# Designing a minibinder for a bacterial acyl-CoA thioesterase

The surface this binder covers on a bacterial acyl-CoA thioesterase includes an exposed strand edge, a helix beside it and some neighbouring loops. The 66-residue binder lays its first strand along that edge and rests its helix against the target's helix.

Target sequence: MKYYSRHCVKPGDLNPAQRLFGGQLLAWIDEEAAIFAGCQMGTPMLVTKLMSEIDFISPACCGDVVEFGFEVVGIGQSSLTVHCEVRNKQTQQLIVQVEQIVFVALDANGKPTPHTKAGMSLEQARRATKRNREVRERRLAG

Starting binder: MSDADFPPVRARIYRNEDGRFVADMTITKRGRRYTYRLISTPVGDDSNAELQALIAELSEIINRYQ

The predicted pose of the binder on its target:
Amino acid sequence: MKYYSRHCVKPGDLNPAQRLFGGQLLAWIDEEAAIFAGCQMGTPMLVTKLMSEIDFISPACCGDVVEFGFEVVGIGQSSLTVHCEVRNKQTQQLIVQVEQIVFVALDANGKPTPHTKAGMSLEQARRATKRNREVRERRLAG
Amino acid sequence: MSDADFPPVRARIYRNEDGRFVADMTITKRGRRYTYRLISTPVGDDSNAELQALIAELSEIINRYQ
């Protein structure tokens, strides 16, 4: 998991209980994930299809720096599936996890279209990523 | 995860057959389960604006428990 962006939680982002609005956090997740997915698919022309499962785990407060991590976990002809984790940068505490966010690339008519990196290279990258994680885990003698 | 000050919230957002966003959300507080289903209203042809409006509605519900 790599962390690509950060937001400082400011007074304007807080609910009356002095915690970051869960909806503001989800709005940031969708925006940051769309930027990540757009870079991966080579196009900003995309829509969110699915965000599931979304788990709100711990609060964020004023002065916290929240960081957004993304990992590609699925590559389709016109779609990309991303895993998201948001954590407190200072404490490393997990704030929100979104198991899958699915984006669909669109053509000028708003129809699903194959993205420029669809096909064999995207599938190979997914398999290479999975293999690299498995190799790292095998050296866990403790 | 402690639910004393921050009750667990689990949600999913997906599209129905009409192309609207649906949000299913469960909040567990002191052993009681509260479930919500929201359906988005179109915002012109702007899918992102429609999703953001639904997220704002979810946020209002979550705030009641935090």

Every structure here, and every gain, loss or tie in binding, comes from computation rather than measurement. Substitutions are always in the binder. Each mutant is built on and compared with the current lead, initially the starting binder.

## The loop, strand and helix

Binder F6 lies against target F56 through P59, R10 forms salt bridges with target E53 and D55, and Y14 grazes target K49 and L50. Do F6→Y, R10→E and Y14→R together hurt binding?

Result: Yes, predicted binding suffers badly. No reliable bound arrangement emerges. Placing glutamate beside two target acids is a plausible cause, though the three changes cannot be separated.

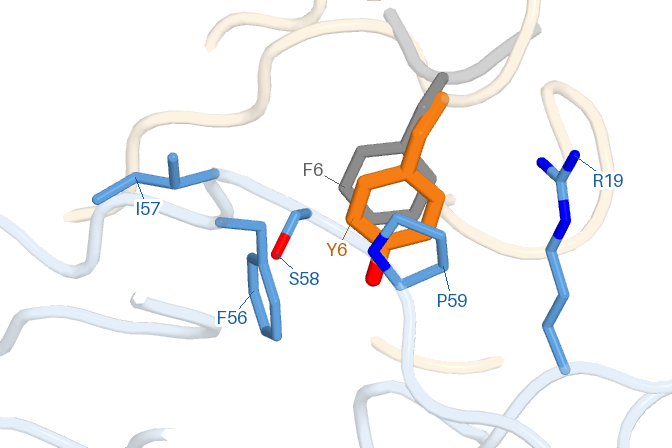
F6→Y near target R19 and F56 through P59, with the old side chain gray, the new one orange and target residues blue. Dashes in these pictures mark polar contacts in a single prediction; the text counts only contacts that most of the models share.

Binder R12 touches target S52, I55 touches target G23 and L26, I62 meets target F56, and N63 hydrogen-bonds to target N15. Does combining R12→D, I55→F, I62→A and N63→D improve or spoil binding?

Result: It seems to do neither in the model, so the lead stays. Binder F55 reaches further, to target A27, D30 and M51, while A62 trades target F56 for F21. Binder D12 hydrogen-bonds to target S52 and E53, and D63 keeps the bond to target N15. Gains and losses may be cancelling.

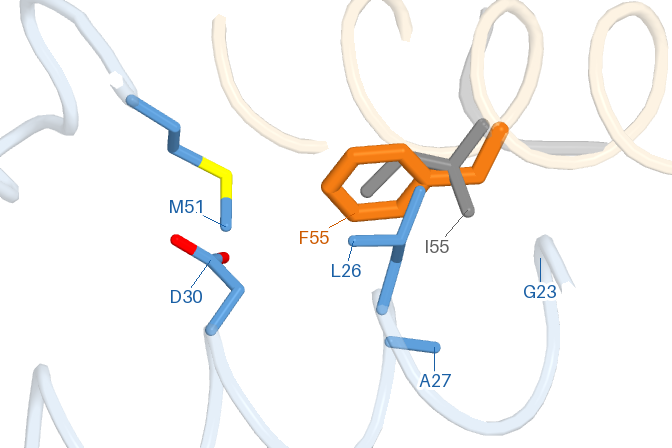
I55→F beside target G23, L26, A27, D30 and M51.

## The paired strand

Binder V9 shares a backbone hydrogen bond with target F56 and packs against it. Is V9→Q a gain-of-affinity substitution?

Result: No, it reduces predicted affinity. Glutamine keeps both interactions, so the contacts don't explain the drop. Valine's preference for strands and nonpolar neighbours may matter.

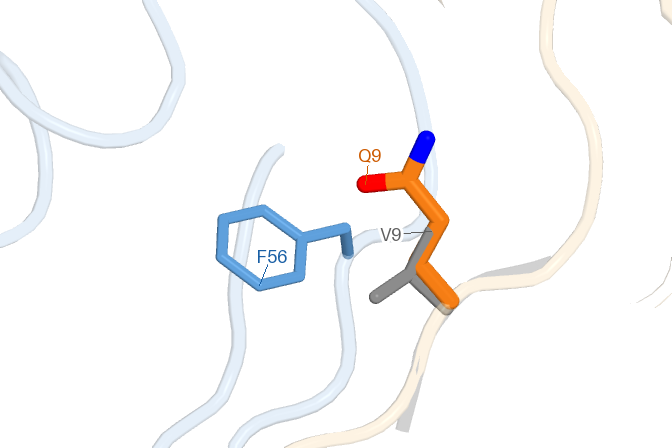
V9→Q beside target F56.

Binder I13 pairs its backbone with target M51 and rests its side chain on target M51 and I54. After I13→A, does the binder hold on more or less tightly?

Result: Much less tightly, the model suggests. The backbone bond survives, but the packing disappears, as does binder R15's hydrogen bond to target T48. A methyl group is probably too small to cover this hydrophobic patch.

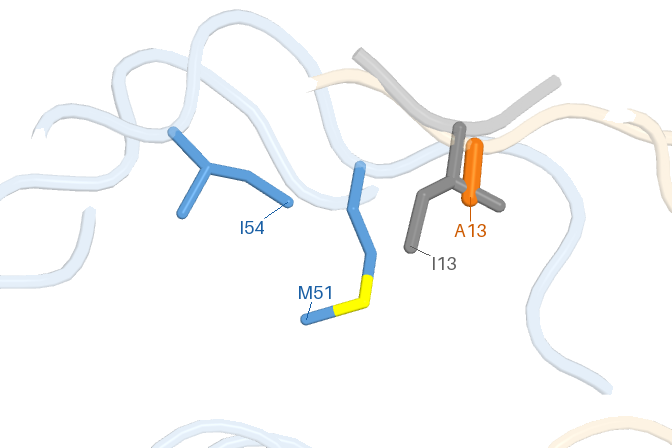
I13→A near target M51 and I54.

Does I13→V, which trims just one carbon from that side chain on target M51 and I54, hurt binding?

Result: Yes, predicted binding suffers, though less than with alanine. Valine also keeps the backbone bond and loses the packing. Its branching suits a strand, but isoleucine's extra reach appears to count.

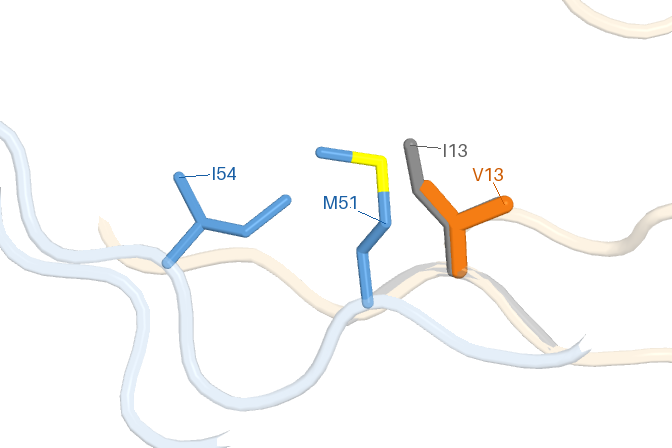
I13→V near target M51 and I54.

## The helix and its neighbours

Binder S2, in the opening loop, and A56, in the helix, make no lasting target contact, while I62 touches target F56. Do S2→P, A56→R and I62→M improve or spoil binding?

Result: They improve predicted binding, and this mutant becomes the current lead. Flexible M62 touches target G22 as well as F56, while binder P2 and R56 have no steady partners. Methionine's reach is a tempting explanation, but the other two could help indirectly.

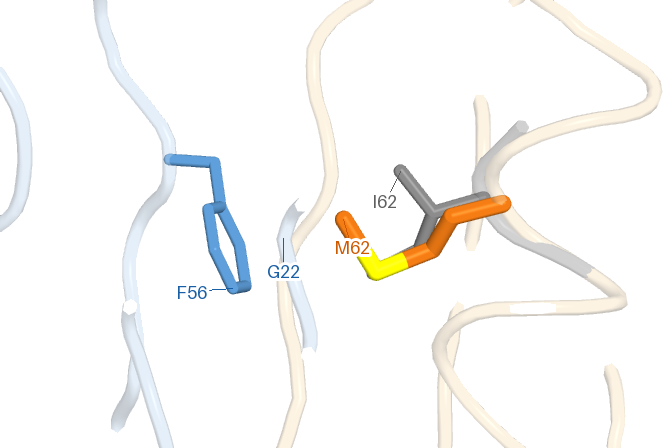
I62→M beside target G22 and F56.

In this lead, binder R10 pairs with target E53, D55 and E99, and A11 lies on target I54. Binder M62 touches target G22 and F56, and N63 meets target N15 and F21. Is the set R10→E, A11→I, M62→A and N63→D a gain in affinity?

Result: No, predicted affinity falls sharply. Binder I11 adds packing on target F56, but A62 leaves both of methionine's partners for target F21, and D63 retains only target N15. Binder E10 loses the salt bridges and sits near the like charge of target D55. That repulsion is a likely contributor, though it is not isolated.

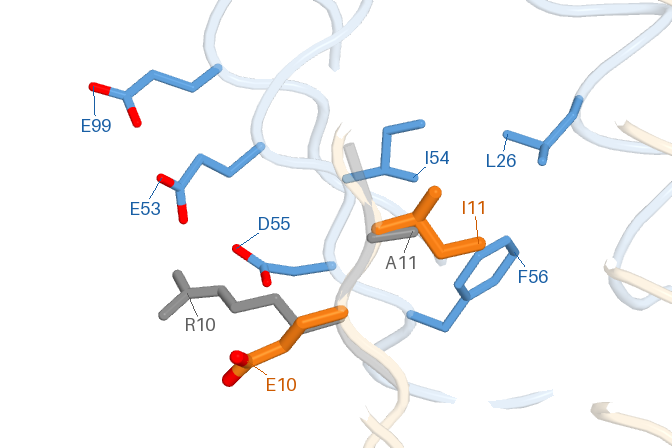
A11→I and R10→E near target E53, I54, D55, F56 and E99.

Binder R15 hydrogen-bonds to the backbone of target T48, S47 brushes target V47, and M62 sits on target G22 and F56. After R15→Y, S47→F and M62→W, is binding tighter or looser?

Result: It is predicted to be far looser. Binder Y15 swaps the T48 bond for backbone pairing and packing with target K49, F47 packs against target V47, and W62 keeps methionine's partners. These contacts hardly explain the loss, although three large rings might be difficult to accommodate.

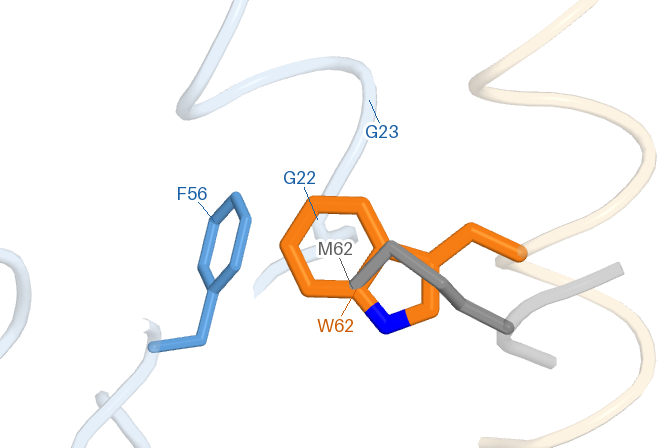
M62→W near target G22, G23 and F56.

Binder L51, early in the helix, leans on target T48. Does L51→V hurt binding?

Result: Yes, predicted binding weakens. Valine loses target T48 and only skims target D30, and binder N63 loses its bond to target N15. Shorter and less suited to helices than leucine, valine may change how the helix sits.

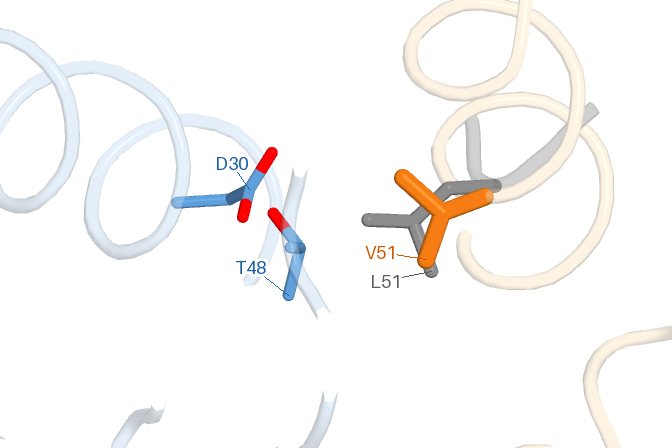
L51→V near target D30 and T48.

Binder I55 rests on G23 and L26 of the target helix. Does I55→F, on its own, improve or spoil binding?

Result: It improves predicted binding and joins the current lead. The ring keeps both partners and adds target A27, D30 and M51, bridging the target's helix and strand. That wider coverage apparently outweighs the lost hydrogen bond between binder Q52 and target D30. The other substitutions may have masked this benefit in the earlier combination.

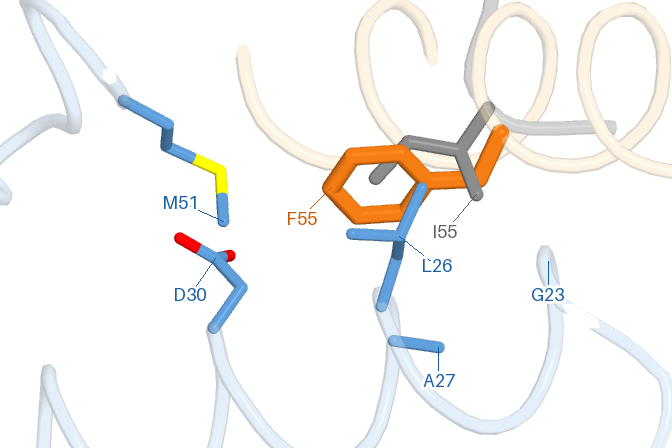
I55→F among target G23, L26, A27, D30 and M51.

Binder N63, at the helix's far end, hydrogen-bonds to target N15 and packs against it and target F21. Is N63→D alone a gain-of-affinity substitution?

Result: No, predicted affinity is essentially unchanged, and the lead keeps asparagine. Aspartate has nearly the same shape and preserves these contacts, so the site seems to tolerate its charge.

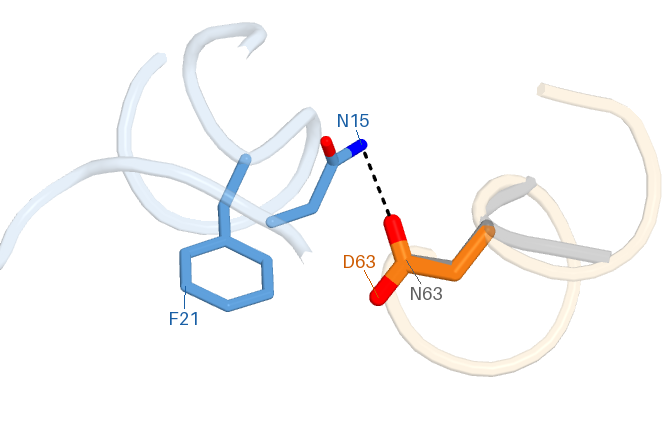
N63→D beside target N15 and F21.

## Across the strand edge and helix face

Binder D5 makes a backbone hydrogen bond to target R19, and I13 covers target M51 and I54. Binder Y14 grazes target K49 and L50, and M62 touches target G22 and F56. After D5→R, I13→L, Y14→F and M62→L, is the grip stronger or weaker?

Result: Much weaker, by prediction. Binder R5 loses target R19, L13 loses target I54, and L62 loses target F56, while F14 still makes only glancing contact. Both leucines remain hydrophobic, which hints that shape matters too, but the blame cannot be assigned.

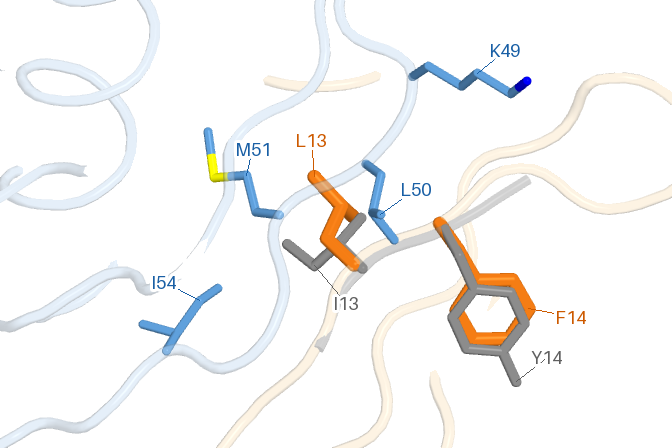
I13→L and Y14→F near target K49, L50, M51 and I54.

Does Y14→F by itself, removing a hydroxyl from the ring that skims target K49 and L50, hurt binding?

Result: No, it is essentially neutral in the model and is not carried forward. Phenylalanine touches the target just as lightly. The preceding loss therefore probably comes from the other three substitutions.

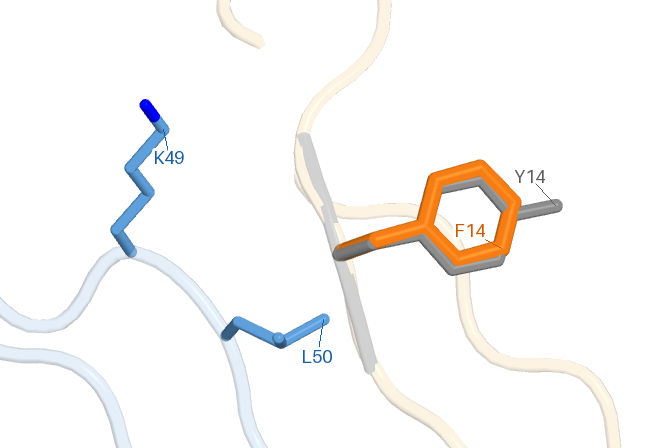
Y14→F near target K49 and L50.

Binder D5 bonds to target R19, F55 spans the patch around target L26 and M51, and M62 meets target G22 and F56. Do D5→E, F55→R and M62→Y improve or spoil binding?

Result: They severely spoil predicted binding, leaving no dependable model of the complex. Burying arginine's charge in a mostly nonpolar patch could be costly even with target D30 nearby, though the other changes may contribute.

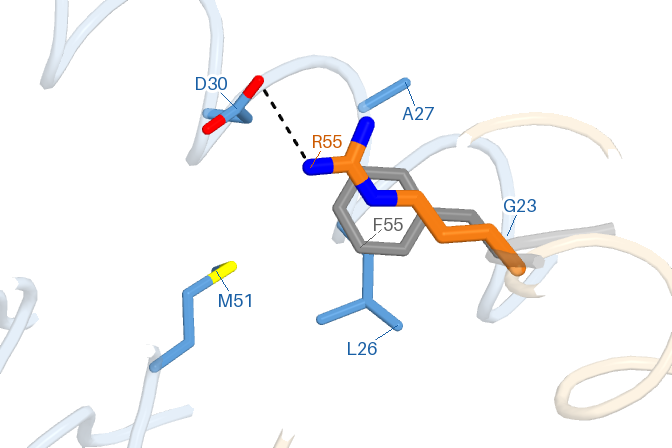
F55→R near target G23, L26, A27, D30 and M51.

Binder V9, A11 and I13 pair with and pack against target F56, I54 and M51 respectively, while R10 bridges to target E53 and D55. Do V9→Q, R10→I, A11→G and I13→T raise affinity?

Result: No, predicted affinity drops steeply, and the binder cannot be placed with confidence. The set removes a positive charge, makes two hydrophobic positions more polar and puts flexible glycine mid-strand. V9→Q is already unfavorable alone, and the rest plausibly add to the damage.

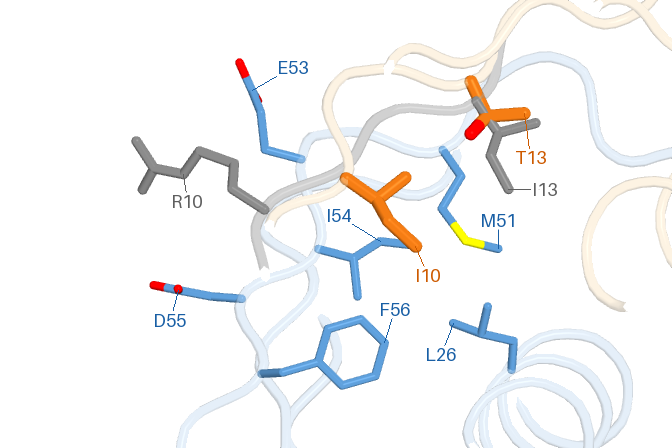
R10→I and I13→T near target M51, E53, I54, D55 and F56.

Binder F6 contacts target R19 and I57 through P59. The binder's own F21, on its second strand, brushes target T48, and F55 covers the patch around target L26 and M51. After F6→I, F21→I and F55→Y, is binding tighter or looser?

Result: Far looser, the model indicates. Neither isoleucine keeps a steady target contact. Binder Y55 gains a hydrogen bond to target D30 but loses target M51, as does binder I13. The new polar bond seems poor compensation for so much lost packing.

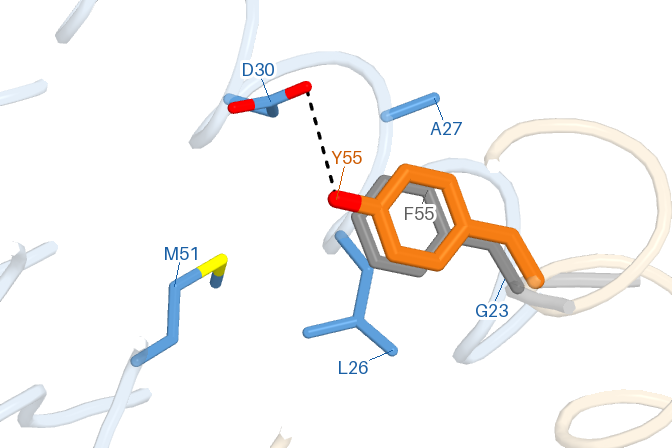
F55→Y near target G23, L26, A27, D30 and M51.

## The helix face

Binder L58 only just reaches target L26. Does L58→M hurt binding?

Result: No, the predicted effect is about neutral, and leucine stays. Methionine packs more fully against target L26, but the cost of restraining its flexible side chain may offset that gain.

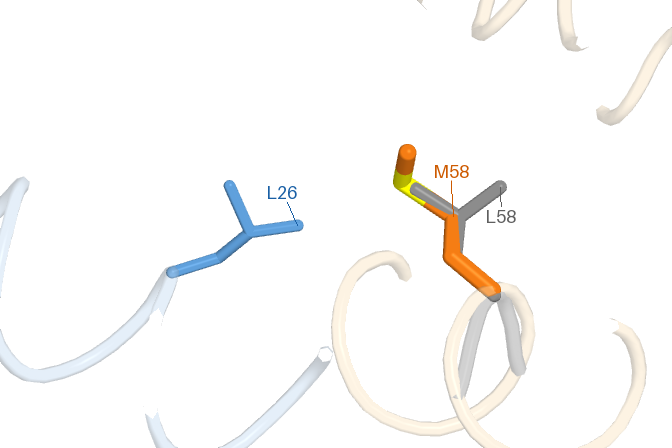
L58→M beside target L26.

Binder T35, on the third strand, has no steady target partner. In the helix, N48 grazes target D30, Q52 grazes target A27 and E31, and S59 hydrogen-bonds to the backbone of target G22 and G23. Do T35→E, N48→H, Q52→R and S59→G improve or spoil binding?

Result: They improve predicted binding, and all four enter the current lead. Binder R52 packs against target A27 and D30 and forms a salt bridge with D30. Binder E35 and H48 make no lasting contact, and G59 gives up serine's bonds. Meanwhile binder R56 and E60 now touch target F21, and L58 packs on target L26. The salt bridge and a closer helix fit are plausible explanations, but neither is tested alone.

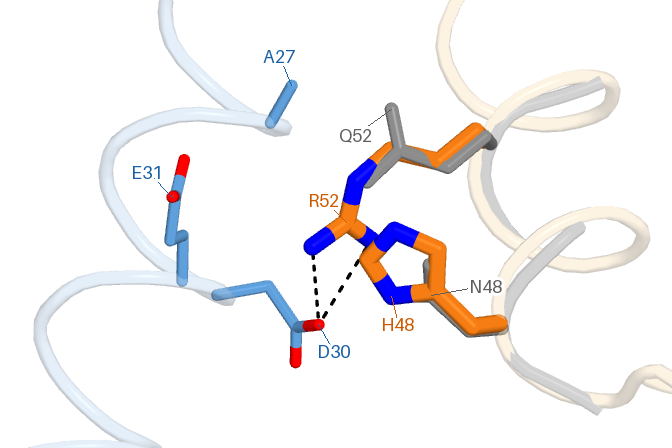
Q52→R and N48→H near target A27, D30 and E31.

## The whole interface

This last mutant is the best design overall, with a confidently modelled interface and far better predicted binding than the start. It carries S2→P, T35→E, N48→H, Q52→R, I55→F, A56→R, S59→G and I62→M.

Final binder: MPDADFPPVRARIYRNEDGRFVADMTITKRGRRYEYRLISTPVGDDSHAELRALFRELGEIMNRYQ

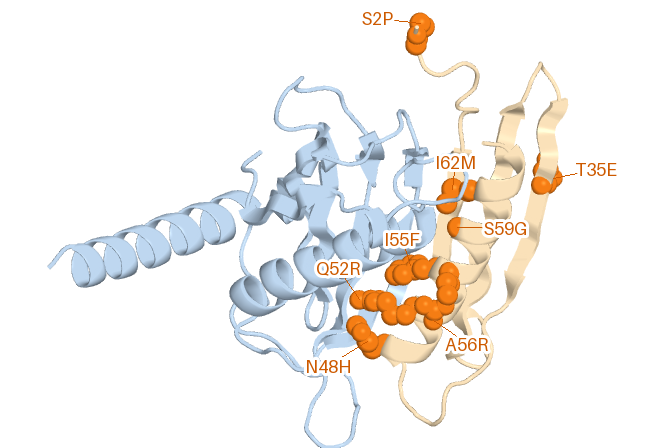
The final complex, with the target pale blue, the binder pale orange and side chains that differ from the start as orange spheres.

## What this target wants from a binder

The predictions favor a strand paired with target M51, I54 and F56, with valine at binder position 9 and full-length isoleucine at 13. On the helix, they favor leucine at 51 against target T48 and phenylalanine at 55, spanning target L26 and M51. Single substitutions support each of these choices.

With evidence only from combined changes, they also favor binder F6 against the loop around target P59, M62 on target G22 and F56, R10 facing target E53 and D55, and R52 facing target D30. Binder positions 14, 58 and 63 tolerate the conservative swaps tried.

The predictions argue against shortening binder I13 or L51 and against glutamine at 9. Less directly, they warn against an acid at 10 and charged or more polar replacements for F55. Extra contacts alone do not guarantee better predicted binding.